The target is a DUF4286 domain-containing protein from Flavobacterium. The site is one face of its beta sheet and the exposed strand along the sheet's edge, together with the neighbouring loops and part of a helix.

Target sequence: MIIYNVTINITEEIHDAWLLWMNNQHIPEVMATGKFLSARLVRVHVDQPMDTIVFAAQYVCKDKATLEQYYLEDAPKMRQKGLELWGDQALYFRTELEVISEF

The starting design, a 93-residue minibinder: MKLLERLQFMLRLMVENRSPKQTLDMNLGDGSKVEVILIRDAEKGELELTVTVDDVEMTMTVPDSNNDEVIKEAAREILEFIREVREARRRRR

The predicted pose of the binder on its target:
């Protein structure tokens, strides 16, 4: 089981609009691809630069092959929408986590 | 906040994350797209950064270090490349 983790740094200026868009449009659209079992949006508590906030969107995927299909079929469109709406006010980095144990 | 400071912050998070492959994405105010692919070479203690600005690419190697000056220098080099690509495009207009 793989977690597709997207870490996002946003400006405080776009915070309310970005959060509404994430919750009401973007995350639901990612889930509608059928490639993820679940998703969560979390705030990351770090010493971020003034007037910015850090979040992580974590999407649970059954295996690497399914995640590769998401990258091929869906990810370009999903990334493009966010980049067009938010410009340089949202910066993203992506990692993949393998679930070793759950309790 | 200045782009350099935000890029330095994001690079620090990526270095501290330790994942061997990471991808940073952003748009610039002029619509240019920037991608940074980080690949960690644990044996050499180095990071390979591949920076793409729209369709122009640069690869650089930096120390795998969470030292603020090392990260700031990497961020400066990325920002300089971004500037060079954007300047070259303005001249071709």
């Amino acid at each position: 089981m793989i977690i597709y983790n997207v870490t996002i740094n946003i400006t405080e200026e776009i915070h309310d609009a970005w959060l509404l868009w994430m919750n009401n449009q973007h995350i639901p659209e990612v889930m509608a691809t059928g490639k993820f079992l679940s998703a969560r949006l979390v705030r990351v508590h770090v010493d971020q630069p003034m007037d910015t906030i850090v979040f992580a969107a974590q999407y649970v995927c059954k295996d690497k092959a399914t995640l590769e299909q998401y990258y091929l079929e869906d990810a370009p469109k999903m990334r493009q929408k966010g980049l067009e709406l938010w410009g340089d006010q949202a910066l993203y980095f992506r990692t993949e986590l393998e679930v070793i144990s759950e309790f | 906040m200045k782009l350099l400071e935000r890029l330095q912050f994001m690079l620090r998070l990526m270095v501290e994350n330790r994942s061997p492959k990471q991808t940073l994405d952003m748009n610039l105010g002029d619509g240019s797209k920037v991608e940074v692919i980080l690949i960690r070479d644990a044996e050499k203690g180095e990071l390979e950064l591949t920076v793409t600005v729209d369709d122009v690419e640069m690869t650089m190697t930096v120390p795998d270090s969470n030292n603020d000056e090392v990260i700031k220098e990497a961020a400066r080099e990325i920002l300089e490349f971004i500037r060079e690509v954007r300047e070259a495009r303005r001249r071709r207009r």

All structures and mutation effects below are computed predictions rather than measurements.

The binder's first helix lies across the sheet. Its Arg6 hydrogen bonds to target Asn9 and the backbone of target Asp88, its Phe9 sits among target Val46, Pro49 and Val54, and its Met10, Leu13 and Met14 gather around target Phe93. The binder's first strand pairs with the sheet edge through backbone hydrogen bonds to target Tyr92 and Arg94. Each design mutates the best binder so far, which I call the parent sequence, and is compared with it.

The R6K/L24Q variant's predicted grip on the target is far looser than before. No reliable bound arrangement emerges, so only the old contacts offer clues. Lysine probably cannot reproduce the hydrogen bonds of binder Arg6, and glutamine puts a polar group where Leu24 lay against target Phe93. Either mutation could be responsible.

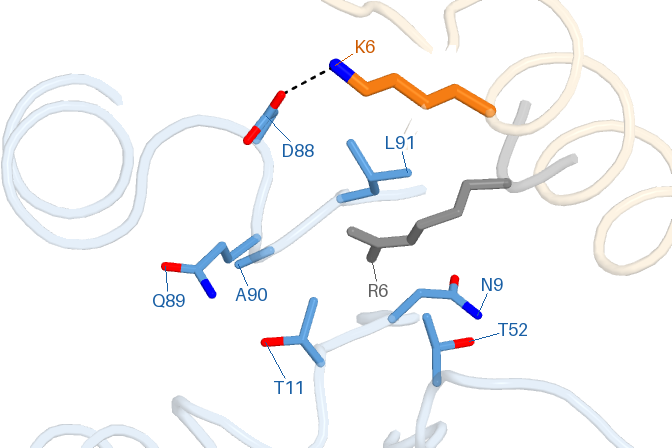
R6K near target Asn9, Asp88 and Leu91, with the old side chain in gray, the new one in orange and target residues in blue. In every panel, a dashed line is a polar contact in that particular model; the discussion ignores those that don't recur across predictions.

Once R6A/G29S/K33R is made, the modelled interaction is severely undermined. Alanine loses the arginine's hydrogen bonds and only grazes target Asn9 and Leu91, while binder Phe9 loses target Asn9, Gln48 and Pro49. Binder positions 29 and 33 had only marginal contacts to begin with, so removing Arg6 is the likeliest cause.

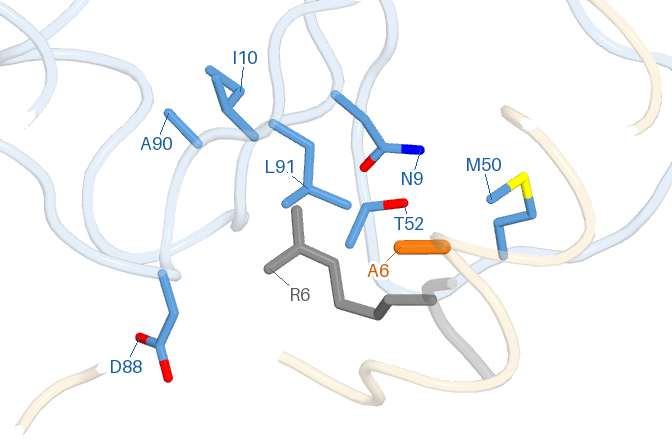
R6A with target Asn9, Thr52, Asp88 and Leu91.

For L13I/Q22K, predicted affinity shows a steep decline from the parent sequence. Both new residues still meet target Phe93, but binder positions 19 and 22 lose target Thr95, and Met10 loses target Tyr92. Beta-branched isoleucine is less comfortable in a helix than leucine, which may contribute, though these modest contact changes don't fully explain so large a drop.

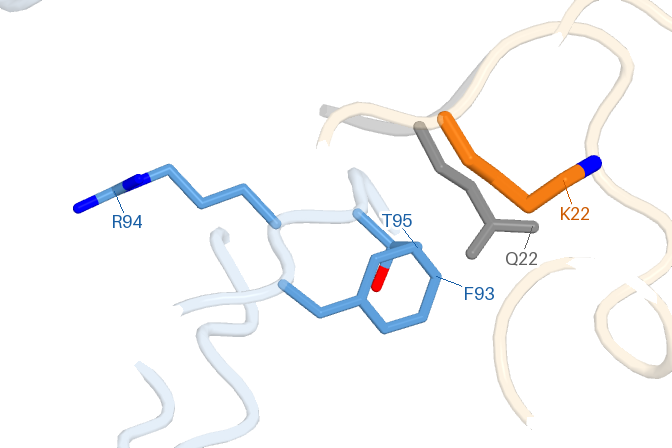
Q22K beside target Phe93, Arg94 and Thr95.

With M14K/D25F/N27Q, the computed complex seems much more loosely bound, and the binder cannot be placed with any certainty. Previously, binder Met14 touched target Phe93, Asp25 formed salt bridges with target Arg79 and Arg94, and Asn27 hydrogen bonded to the backbone of target Leu83. This design puts a charge into a hydrophobic cluster, removes the salt-bridging acid and lengthens an amide side chain, so the causes can't be separated.

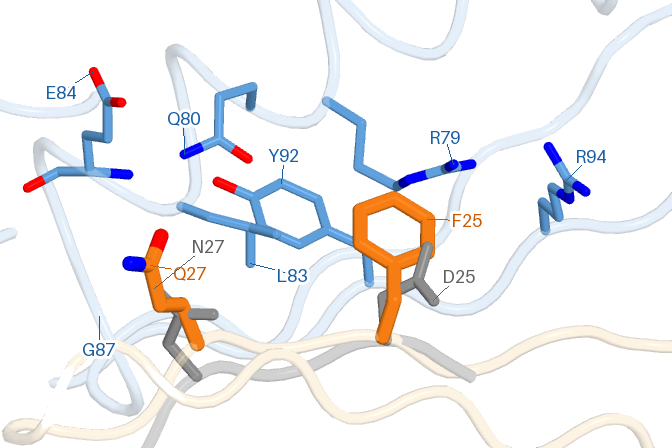
D25F and N27Q with target Arg79, Leu83, Tyr92 and Arg94.

The L13E/K33E variant's grip is expected to be far looser than that of the parent sequence. Binder Leu13 rested on target Phe93, whereas Glu13 finds no lasting partner, and nearby Phe9 again loses target Asn9, Gln48 and Pro49. Binder position 33 stays peripheral. The likely problem is that a carboxylate is costly to bury against a nonpolar surface.

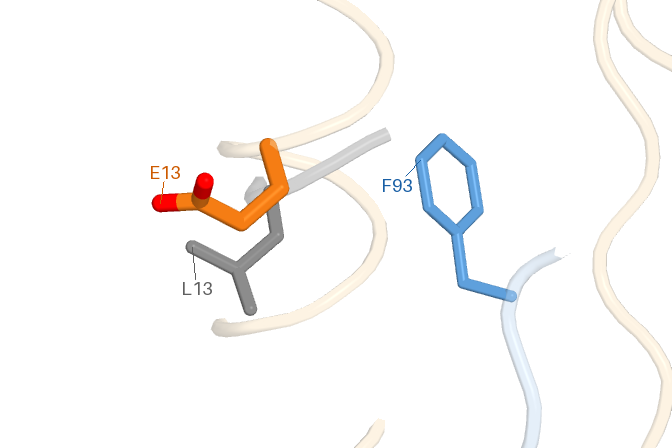
L13E next to target Phe93.

Once M1S/L7I/M26F is made, the predicted interaction is strengthened, and this becomes the parent sequence. Ser1 gives up the methionine's contact with target Pro49, Ile7 comes just within reach of target Leu91, and Phe26 leans on that same leucine, as Met26 did. Binder Arg6 adds contacts with target Pro49 and Gln89, including a hydrogen bond to the latter's backbone. A better seated arginine may explain the gain, but no single mutation can be credited.

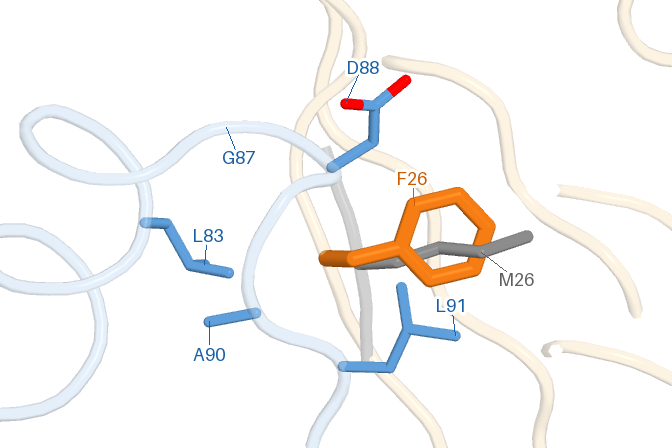
M26F with target Leu83, Asp88 and Leu91.

For R6V, predicted affinity falls far below that of the parent sequence, and no dependable complex is modelled. This design isolates binder Arg6, which was hydrogen bonding to the backbones of target Asn9, Asp88 and Gln89 as well as the Asn9 side chain. Valine has neither the reach nor the side-chain donors for this, which supports reading the arginine as an anchor.

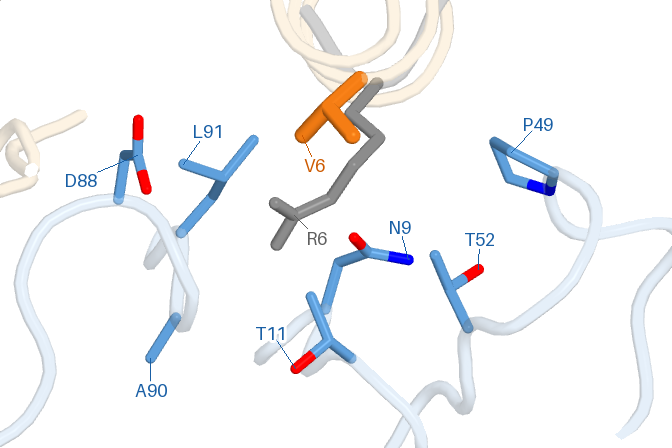
R6V laid onto the earlier design's pose, near target Asn9, Asp88 and Leu91.

With N17P/D25L/L28A, the modelled complex seems about as tightly bound, and the mutations are not kept. Leu25 loses the salt bridge to target Arg94, but retains the backbone hydrogen bond to target Tyr92 and lies against both that tyrosine and target Arg79. Binder Glu35 also picks up a salt bridge to target Arg79, so gains may offset losses. Binder positions 17 and 28 make little contact before or after.

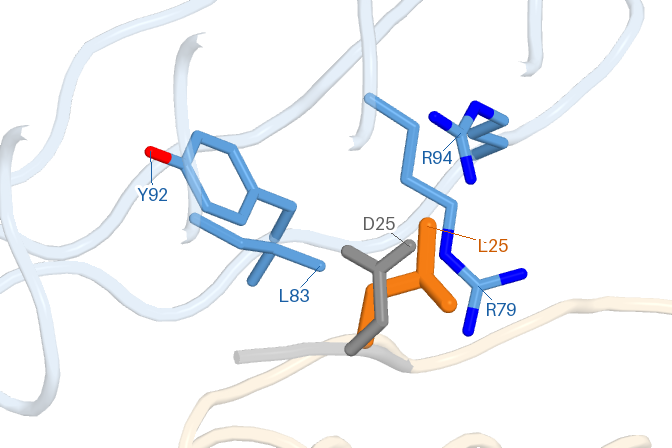
D25L among target Arg79, Leu83, Tyr92 and Arg94.

The E5D variant's predicted grip is no tighter or looser than before, so the parent sequence stands. Either acid only brushes target Pro49, and shortening a side chain at the rim while keeping its charge appears to matter little.

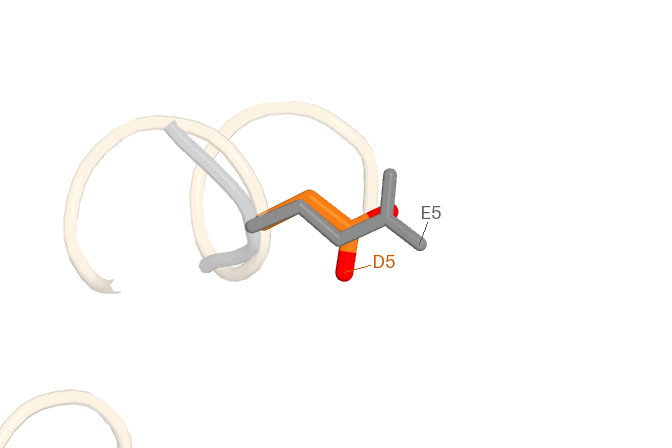
E5D, with no target residue close enough to be drawn.

Once K2A/E5Y is made, the computed interaction is undermined. Tyr5 makes fuller contact with target Pro49, but binder Arg6 and Phe9 both lose that proline, and Ala2 cannot keep the salt bridge from Lys2 to target Asp51. The lost charge pair could be the cause, or the tyrosine may be displacing more useful neighbours.

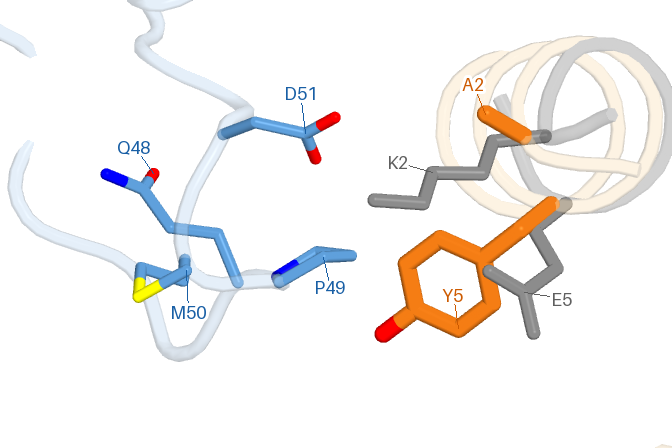
E5Y and K2A along target Gln48, Pro49, Met50 and Asp51.

For Q22L/F26M, predicted affinity declines from the parent sequence. Leu22 keeps target Thr95 and adds target Phe93, and Met26 still touches target Leu91, while binder Arg6 loses target Pro49. The result would fit phenylalanine being preferable to methionine at binder position 26, but Q22L could equally carry the cost.

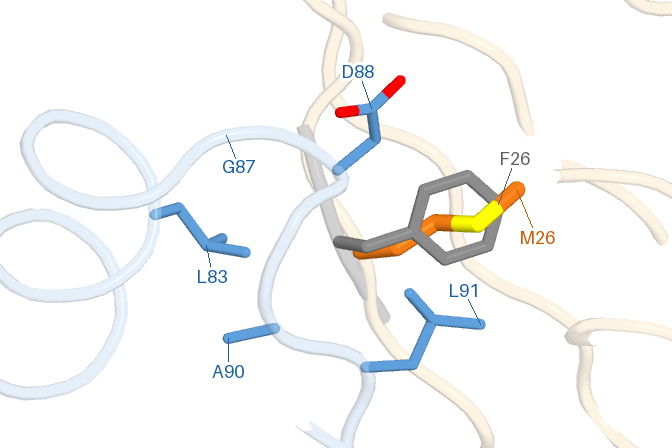
F26M with target Leu83, Asp88 and Leu91.

With F9I/L13F/S19R, the modelled complex seems more loosely bound. Phe13 spreads beyond target Phe93 onto target Thr7, Val44, Val46 and Val54, but Ile9 loses target Val46, Pro49 and Val54, which the original ring covered. Binder Arg6 also shifts its contacts, and Arg19 only skims the target. Moving the aromatic ring one turn along the helix apparently fails to replace it at position 9, although this design doesn't isolate that effect.

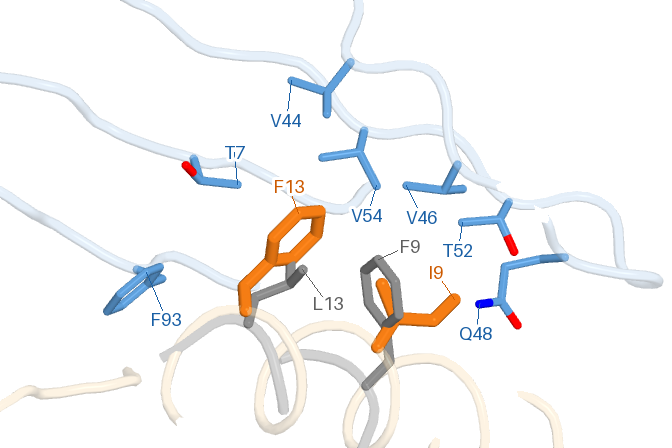
F9I and L13F with target Val44, Val46, Val54 and Phe93.

The T23N variant's grip is predicted to be about the same as before, and it is not carried forward. Both residues hydrogen bond to target Arg94 from backbone to backbone, which probably explains why the side chain can change.

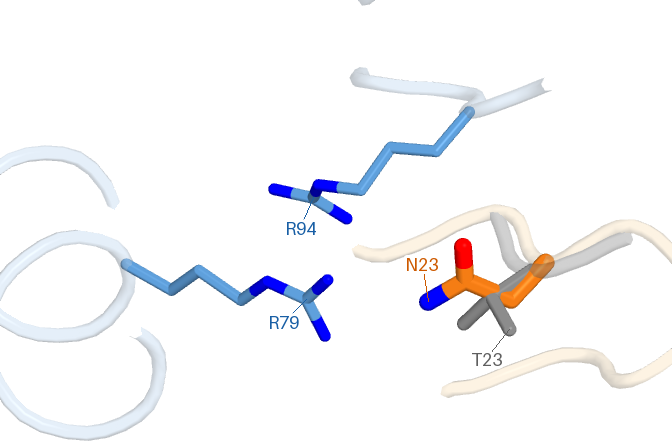
T23N near target Arg79 and Arg94.

Once F26I is made, the predicted interaction is strengthened, giving a new parent sequence. Phe26 touched target Leu91, yet Ile26 has no persistent target contact. Elsewhere, binder Phe9 regains target Asn9 and Asp25 settles against target Tyr92, while binder Arg6 and Asn27 give up some contacts. Isoleucine favours beta strands and is less bulky, so it may help by letting the binder's strand sit better along the sheet edge.

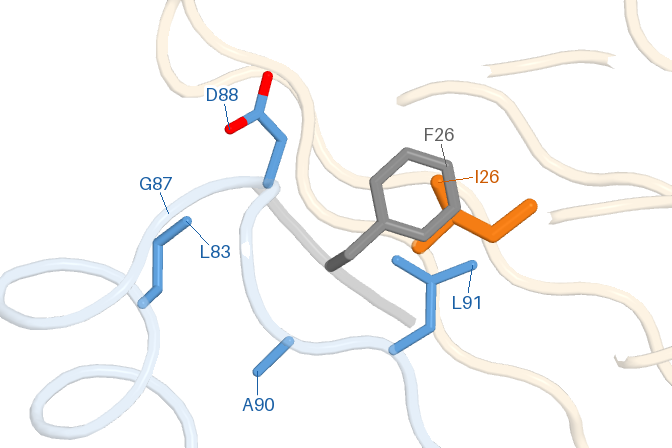
F26I with target Leu83, Asp88 and Leu91.

For T23V/D25E, predicted affinity improves on the parent sequence, and both mutations are kept. The backbone hydrogen bonds to target Arg94 and Tyr92 remain, as does the salt bridge to that arginine. Binder Asn27 gains contact with target Gly87, while Lys33 loses target Gln80 and Leu83. The contacts offer no clear explanation, though valine's strand preference or glutamate's longer reach could help.

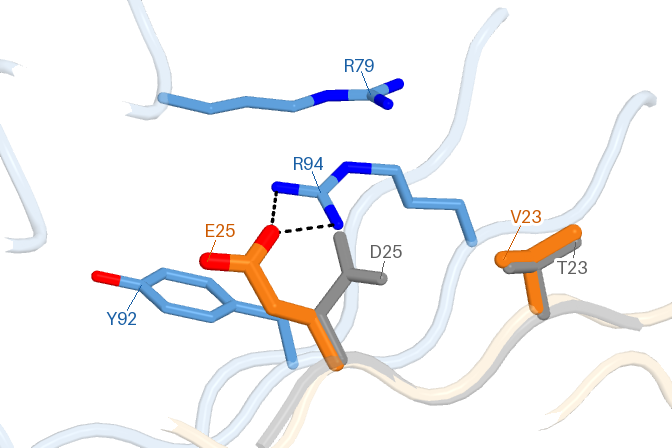
D25E and T23V with target Arg79, Tyr92 and Arg94.

With I26F, the computed complex seems far more loosely bound. The ring restores close contact with target Leu91, but binder Phe9, Ser19 and Leu24 lose target Asn9, Thr95 and Phe93, respectively. This reversal agrees with F26I and suggests that the bulky ring makes its own contact at the expense of the wider fit.

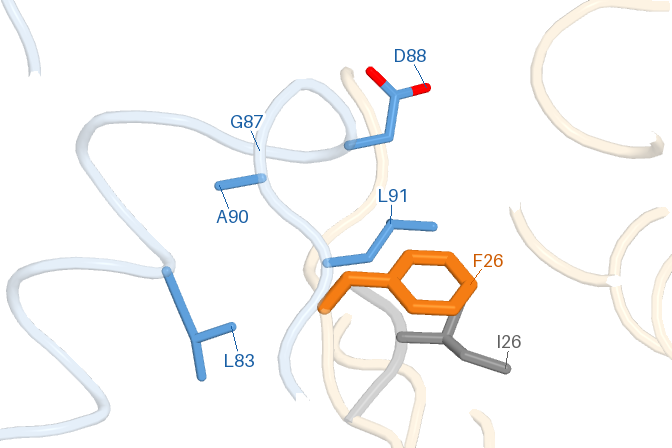
I26F with target Leu83, Asp88 and Leu91.

The N27R variant's predicted grip is far looser than before. Arg27 keeps target Leu83 and gains a backbone hydrogen bond with target Asp88, but it loses target Gly87, and binder Glu25 no longer lies against the target's Tyr92. Those changes hardly account for the size of the drop. Perhaps a long, charged side chain fits poorly where the target's helix turns into a loop.

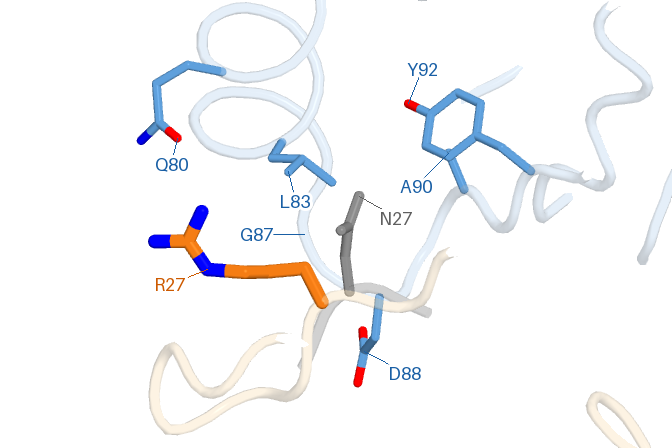
N27R among target Leu83, Gly87, Asp88 and Tyr92.

The best design overall is the one produced by T23V/D25E, which carries M1S/L7I/T23V/D25E/M26I relative to the start. Its interface is confidently modelled, and it is predicted to bind far better than the starting design.

Its sequence: SKLLERIQFMLRLMVENRSPKQVLEINLGDGSKVEVILIRDAEKGELELTVTVDDVEMTMTVPDSNNDEVIKEAAREILEFIREVREARRRRR

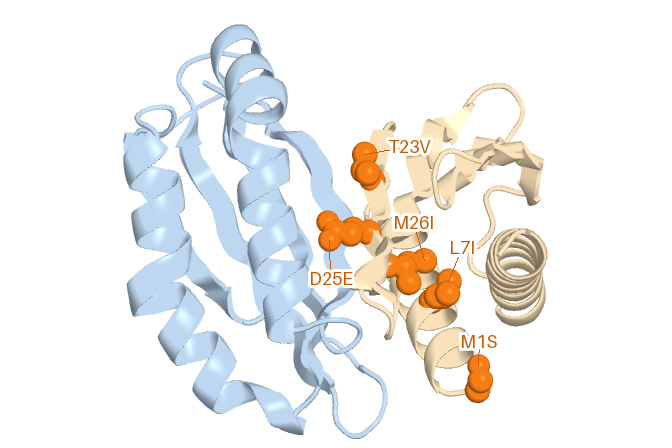
The final complex, with the target in pale blue, the binder in pale orange and side chains that differ from the start as orange spheres.

Against this target, the predictions favor a helix that combines a polar anchor with a hydrophobic face. The best supported feature is arginine at binder position 6, bonding to target Asn9 and the backbone of target Asp88 and Gln89. Every design that replaced it fared far worse, including valine alone. Beside it, the favored pattern is an aromatic ring at position 9 for target Val46, Pro49 and Val54, with Met10, Leu13, Met14 and the strand's Leu24 surrounding target Phe93. Charged or polar residues in that cluster look best avoided, although this evidence comes from combined mutations.

Along the binder's strand, the predictions favor intact backbone pairing with target Tyr92 and Arg94. Positions 23 and 25 tolerate some variety, with valine and glutamate the best pair tried. Position 26 does better with isoleucine than with phenylalanine, and position 27 with compact asparagine than with arginine. At both, the larger residue gains a contact while predicted binding falls, so extra bulk is best avoided there.